The target was a DUF2262 domain-containing protein: MREIEKVIREKWFKDHIATLTQHGDLQVLDWGRPDSITLYCRYVFDGSKMYISGDIGEAVFNLTWKAGVHTFDDVNIGYFKSKMSAFCDEKIDFDSDEAVKGLREWLKRLRKDQIDYDHDQMKDLFDLARGCENRQQWGWRLQDHRYYFIEELDRDYWEWIYSVGDVIPARVYAYLIGLKMASEQLREAVA

The starting binder was a 125-residue nanobody: QVQLVESGGGSVQAGGSLRLSCAASGKTSKFKDIGWFRQAPGKEREGVAALLTSLNKAYYADSVKGRFTVSLDNAKNTVYLQMNSLKPEDTALYYCAATFRWSAGGFDEDEYDYWGQGTQVTVSA

The two are predicted to dock like this:
Amino acid sequence: MREIEKVIREKWFKDHIATLTQHGDLQVLDWGRPDSITLYCRYVFDGSKMYISGDIGEAVFNLTWKAGVHTFDDVNIGYFKSKMSAFCDEKIDFDSDEAVKGLREWLKRLRKDQIDYDHDQMKDLFDLARGCENRQQWGWRLQDHRYYFIEELDRDYWEWIYSVGDVIPARVYAYLIGLKMASEQLREAVA
Amino acid sequence: QVQLVESGGGSVQAGGSLRLSCAASGKTSKFKDIGWFRQAPGKEREGVAALLTSLNKAYYADSVKGRFTVSLDNAKNTVYLQMNSLKPEDTALYYCAATFRWSAGGFDEDEYDYWGQGTQVTVSA
């Protein structure tokens, strides 16, 4: 289990309660803590569409099957993200730790191939990765002349460097894990 | 070796504003949770504001909602607390706190690994 999935289950949603309500053809799942809107999530299942709103943002999912509270139990995160057709934030997020990790792997390859590099220039690149807040900032700042040395070290850098920090957003993990936990909770209540 | 240093405290009349800053040094990765806590004389320390950075979601104590705003500038390694419409009840020693660990999105002091020494805010009637 990924660290983020463990954190969502054991910390973020630890005290969340599923409440399922039927409104004609619509099924509504309220997923939240009894006395707080902190990390509250509402799911609306509307045939092959699902709408999300609440404290973790808004999204619309387009599916090829009828959505319900129990229909996401075996859905993987990659597929789930791919069905998110509208959303209030980015579909891909930037993680500075992942970016730094990717740059370290690149640095290992440079050293293995005995390619020399300026240590101050390389430090500047790592400092940029550590300080960037989002994908747009990372891509925009990389175009500064301070980073032109990258092309001298790797002519195909553009194929990987702009996505080096890409992660599935924490909120997308939370949407899916919330569905799975709510499904489990509701099944246990009937049993 | 991570250090947090608060600044921006001082004395202000009720209704005034202050902006606290918390400079971080020695960090090698992005904080996952950042909080502001305060302790008034004779009271236990309480949570004021927190930011779950992975969700870009700020949480506030009921007593400060709508008046205080927490923010982070990763490029400057600085955490801010903008305090508007200050009341005498806001008089306290204000601490910033942070962690690289995942948090539950509340004001649980045990989840914060790094603490500043505090900056005094005094609001006169």

The site centred on the target's helical residues K11 and W12, with E3, I4 and V7 meeting the nanobody's CDR3, and A170 and R171 meeting CDR2. CDR2 also reached target loop residues T38, L39 and D55, while the framework lay against target E133. Numbering is sequential along each chain and follows no antibody scheme.

All structures were predicted, and each outcome reflects a computed assessment of the interface, with nothing measured. Each mutant was built on and compared with the best design so far, called the reference.

## Mutant 1: L55P + W102L

Binder L55 rested against target W12, A170 and R171. Binder W102 covered target E3, I4, V7 and W12, with hydrogen bonds to E3 and K11. The mutant underperformed severely in silico. It could not be placed reliably, perhaps because two hydrophobic contacts were disturbed at once.

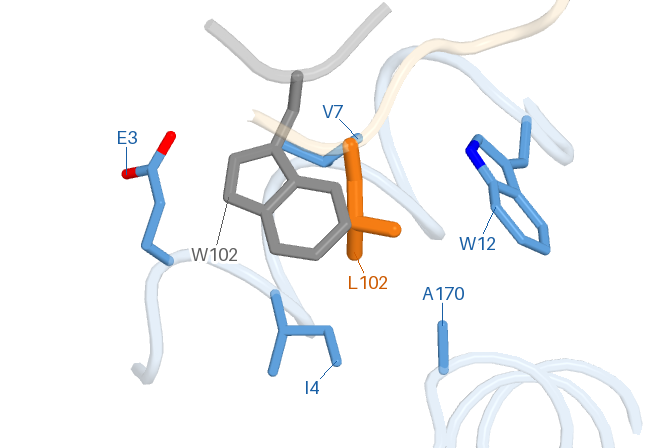
W102L is shown with the old side chain gray, the new one orange, and target E3, I4, V7, W12 and A170 blue. The close-ups each come from a single predicted structure, whose polar contacts are dashed; the discussion ignores those that don't recur across predictions.

## Mutant 2: F107L

F107, in CDR3, had no lasting contact with the target. Leucine here underperformed by a wide margin in silico and left the binding geometry uncertain. Interface contacts do not explain this, although the ring may have supported the loop's shape.

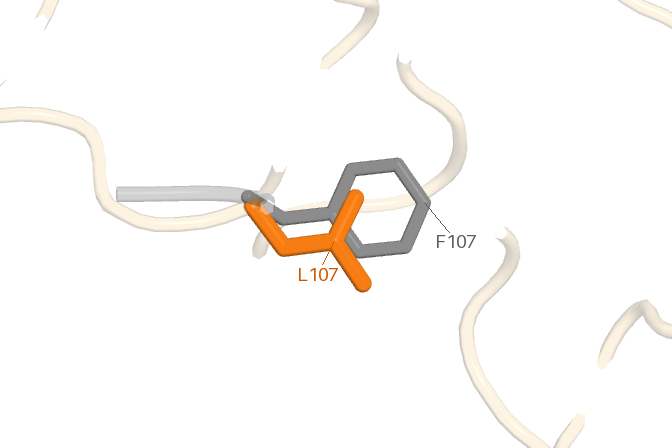
F107L is shown with no target residue near enough to draw.

## Mutant 3: L55G

This replacement removed the CDR2 side chain that lay on target W12, A170 and R171. In silico, the mutant greatly underperformed the reference. No dependable arrangement emerged, suggesting that leucine's packing helped to seat the nanobody.

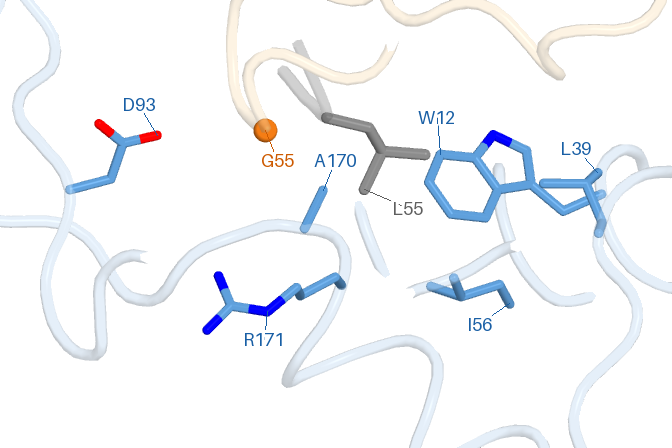
L55G is shown among target W12, L39, I56, A170 and R171.

## Mutant 4: S54A + T99V

S54, in CDR2, grazed target W12 and A170, while T99, in CDR3, had no regular partner on the target. The pair outperformed the starting design in silico and became the reference.

Binder A54 and L52 now packed against target W12, and binder K30 hydrogen-bonded to the backbone of target C132. Binder W102 lost its contacts with target K11 and W12, and binder A104 its bond to target R33. Removing a hydroxyl beside the indole plausibly improved nonpolar packing, but neither replacement was tested alone.

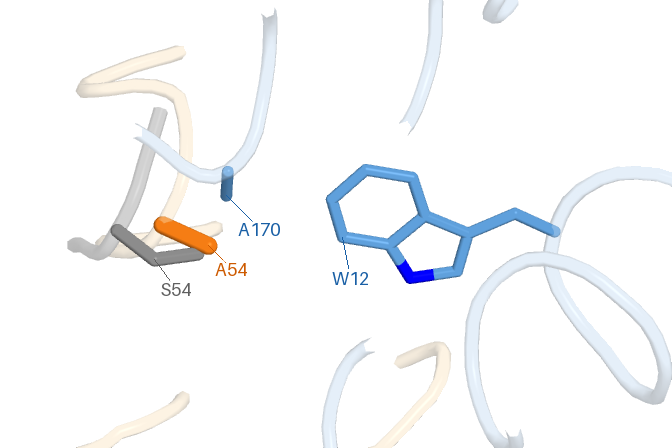
S54A is shown beside target W12 and A170.

## Mutant 5: A54L + L55Y

In the new reference, binder A54 and L55 shared target W12, and L55 also met target I56 and R171. With both enlarged, the design underperformed heavily in silico. Its position on the target was unresolved, possibly through crowding around W12.

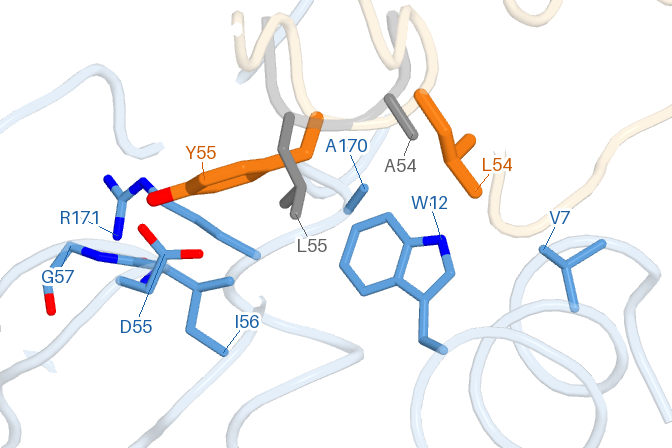
A54L + L55Y is shown near target W12, I56, A170 and R171.

## Mutant 6: L55M

Methionine replaced the leucine contacting target W12, I56 and R171. It underperformed in silico. The same partners remained, while binder K57 gained a hydrogen bond to the backbone of target D55 and binder K32 lost a salt bridge to target D97. A flexible, unbranched chain may have fitted less snugly.

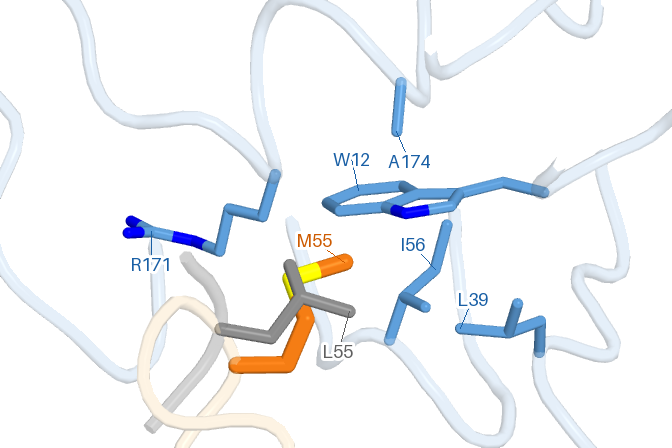
L55M is shown with target W12, L39, I56, R171 and A174.

## Mutant 7: L55P

Proline, this time alone, replaced the leucine lying against target W12, I56 and R171. The mutant underperformed sharply in silico and had no reliable placement. Proline has less reach and restricts the backbone, either of which could have unsettled CDR2.

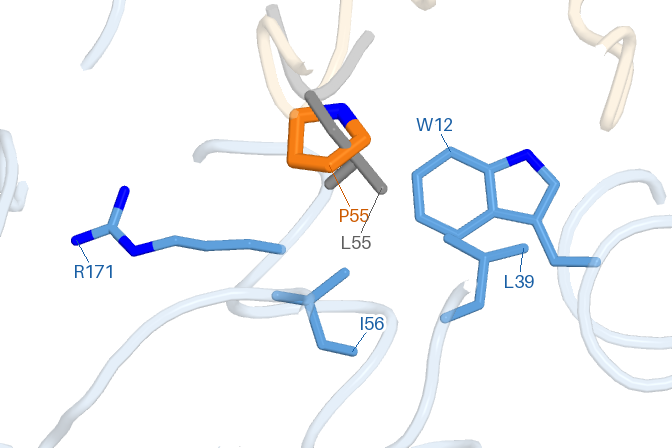
L55P is shown with target W12, L39, I56 and R171.

## Mutant 8: R101G

R101 held a positive CDR3 charge near the similarly charged target K11. Glycine underperformed arginine in silico. It made no persistent contact, and binder L55 lost target I56. Added loop flexibility may have outweighed any relief from repulsion.

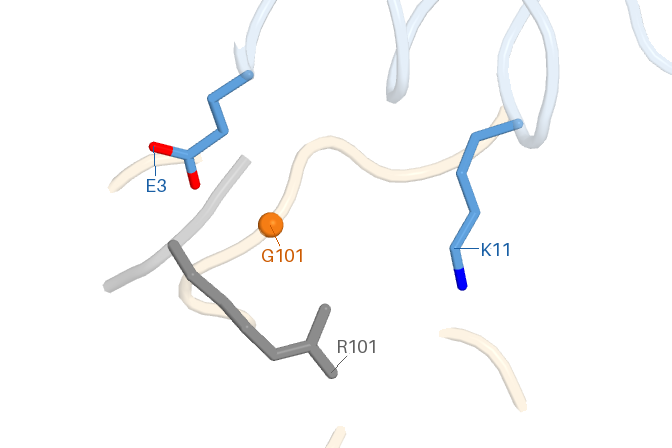
R101G is shown near target E3 and K11.

## Mutant 9: S103R

S103, in CDR3, formed a backbone hydrogen bond with target W12. The arginine mutant underperformed in silico. That bond gave way to glancing contacts with target V7, K11 and W12. Binder A104 gained packing on W12, but binder K30 lost its bond to target C132 and binder K57 its packing on target D55. The long side chain may have shifted the nanobody's seating.

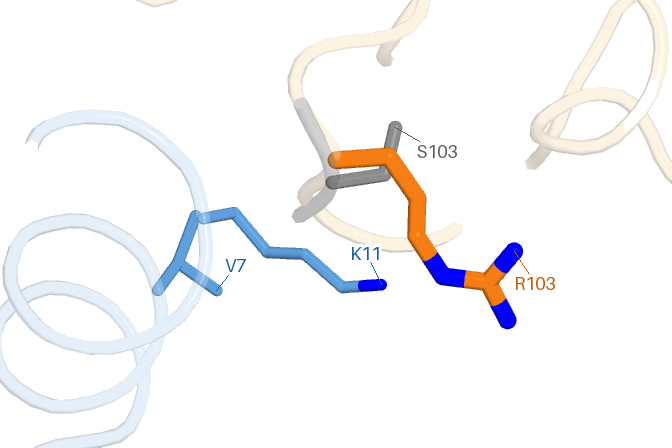
S103R is shown beside target V7 and K11.

## Mutant 10: A54V + S103L

Both original residues engaged target W12, A54 through packing and S103 through a backbone hydrogen bond. In silico, this combination underperformed by a large margin. Binder V54 additionally reached target A170, but L103 only brushed target K11 and W12, and binder L55 lost target I56. Extra bulk at either position could have been responsible.

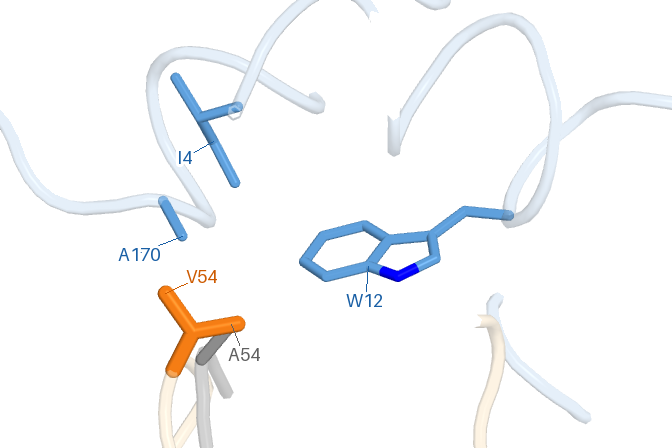
A54V is shown with target I4, W12 and A170.

## Mutant 11: L55F + S103R

Binder L55 touched target W12, I56 and R171, and binder S103 bonded to W12. The double mutant underperformed in silico. The phenylalanine added target L39, A170 and A174 to leucine's partners, and the arginine kept the backbone bond. However, the polar links from binder K30 and K32 to target C132 and D97 disappeared. S103R had underperformed alone, so phenylalanine's own effect remained unclear.

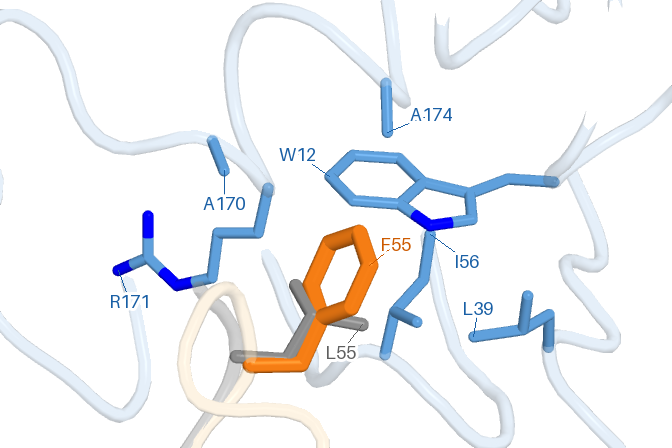
L55F is shown among target W12, L39, I56, A170, R171 and A174.

## Mutant 12: Y59F

Y59, in CDR2, lay against target T38 and hydrogen-bonded to target D55. The mutant roughly matched the reference in silico and was not carried forward. Phenylalanine lost the bond and only skimmed T38, while binder L55 gained target A170. The hydroxyl appeared dispensable, perhaps because binder K57 still paired with target D55.

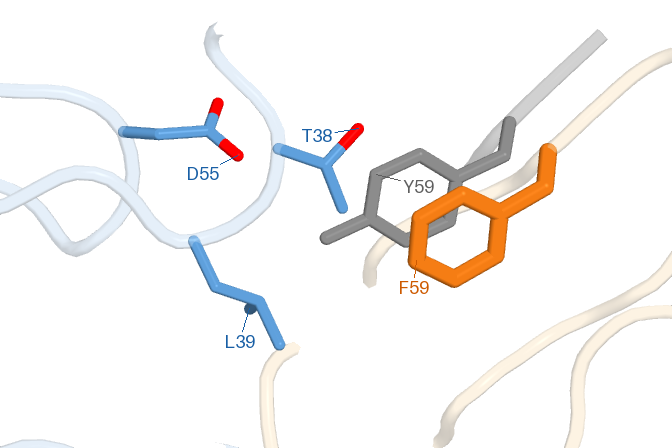
Y59F is shown with target T38, L39 and D55.

## Mutant 13: A104W

The small CDR3 residue A104 sat against target K11. Tryptophan outperformed it in silico and joined S54A + T99V in the reference.

The new indole packed against target W12 and L39, probably burying nonpolar surface beyond alanine's reach. Binder L55 gained packing on target A170, as did binder Y59 on target D55, and binder R101 no longer lay close to target K11.

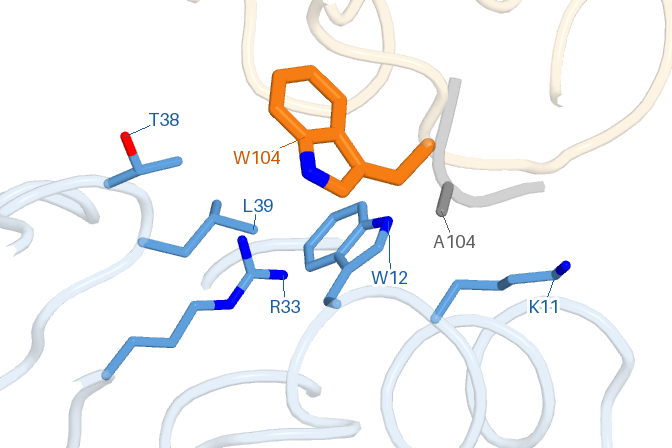
A104W is shown with target K11, W12, R33, T38 and L39.

## Mutant 14: K30Y + Y59Q

K30, in CDR1, bonded to the backbone of target C132, while binder Y59 engaged target T38 and D55. This mutant strongly underperformed the new reference in silico.

Binder Y30 packed against target C132 and E133 and bonded to the latter's backbone, and neighbouring CDR1 residues gained polar contacts. Binder Q59, however, had no steady partner, and binder L55 and W104 lost target A170 and L39, respectively. Since phenylalanine had been tolerated at 59, losing the ring was a plausible cause, though K30Y could not be excluded.

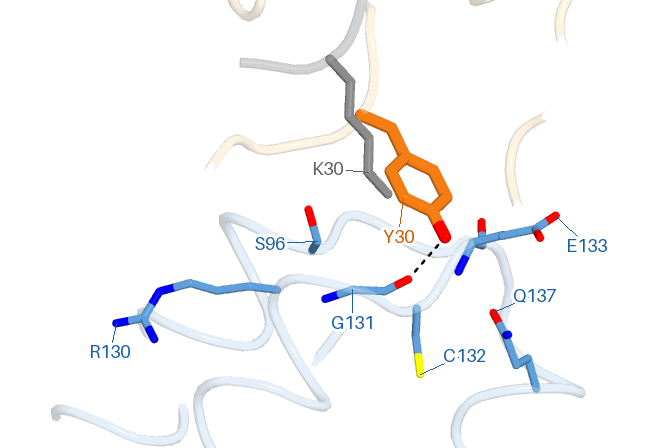
K30Y is shown near target S96, R130, G131, C132 and E133.

## Mutant 15: W102M + W104L

Binder W102 covered target I4 and V7, and binder W104 covered target W12 and L39. The aliphatic pair underperformed in silico. Methionine kept both partners and added W12, whereas leucine met target K11 and W12 but missed L39. The CDR2 packing gained with A104W also vanished, suggesting that the large ring mattered, although the two effects were not separated.

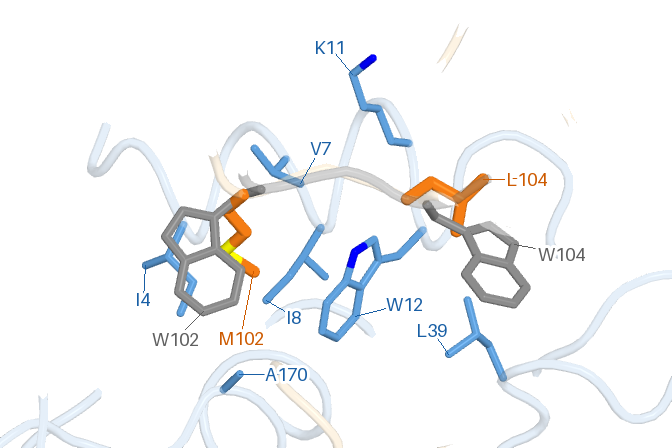
W102M + W104L is shown with target I4, V7, K11, W12 and L39.

## Mutant 16: L55I + S103V

Binder L55 contacted target W12, I56, A170 and R171, and binder S103 held its backbone bond to W12. Together the replacements underperformed drastically in silico. Isoleucine missed A170, and valine lost the bond and merely grazed target V7. Branching next to the backbone may have fitted poorly at one or both positions.

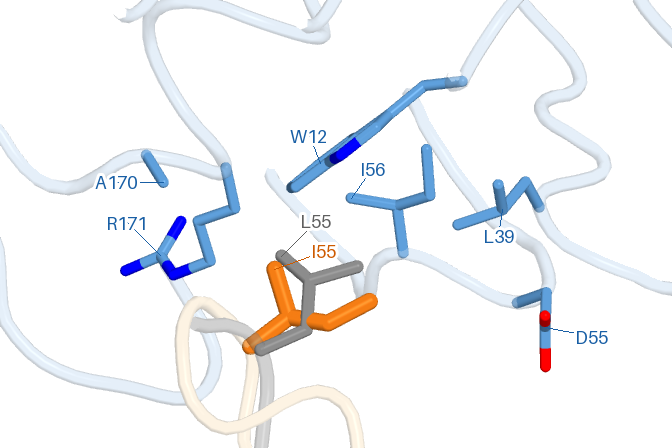
L55I is shown among target W12, L39, I56, A170 and R171.

## Mutant 17: A54W

Binder A54 rested on target W12. Here tryptophan underperformed in silico. It spread across target W12, L39, A170 and R171, and binder W102 regained W12. Yet binder L52 and L55 both lost W12, and L55 also lost A170, so the ring apparently competed with its neighbours for the same surface.

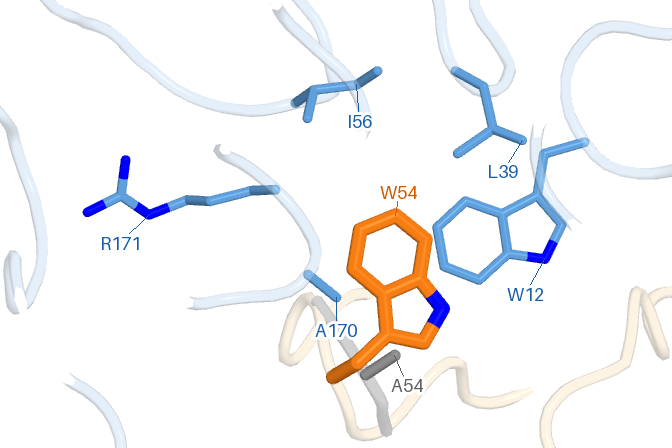
A54W is shown with target W12, L39, I56, A170 and R171.

## The resulting design

The best design was mutant 13, carrying S54A + T99V + A104W: QVQLVESGGGSVQAGGSLRLSCAASGKTSKFKDIGWFRQAPGKEREGVAALLTALNKAYYADSVKGRFTVSLDNAKNTVYLQMNSLKPEDTALYYCAAVFRWSWGGFDEDEYDYWGQGTQVTVSA

It far outperformed the starting nanobody in silico, and its interface was predicted with moderate confidence.

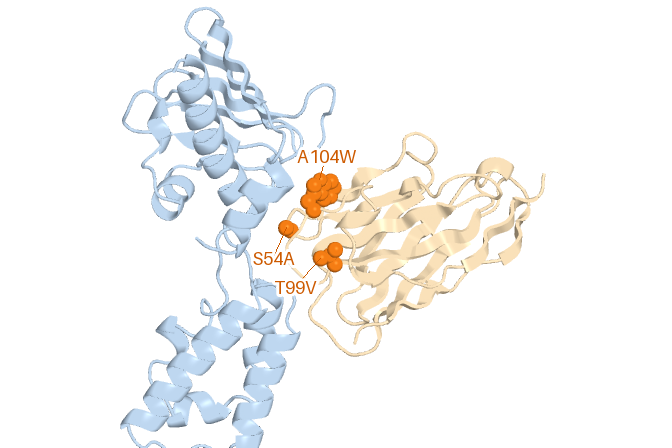
The final complex is shown with the target pale blue, the binder pale orange, and the side chains from S54A + T99V + A104W as orange spheres.

The predictions favored a binder that surrounded target W12 with fitted nonpolar side chains: leucine at 52, a small alanine at 54, leucine at 55 extending to target I56, A170 and R171, and tryptophan at 104 bridging to target L39. They also favored keeping serine at 103 with its backbone bond and, less certainly, aromatic rings at 59 and 102. Salt bridges from binder K57 and E111 to target D55 and K11 persisted, but these residues, like L52, were never varied.

The changes to avoid, by the same predictions, were added bulk at binder positions 54 or 103, departures from leucine at 55 (especially to glycine or proline), and trimming R101 or F107 merely because neither showed a favorable contact with the target.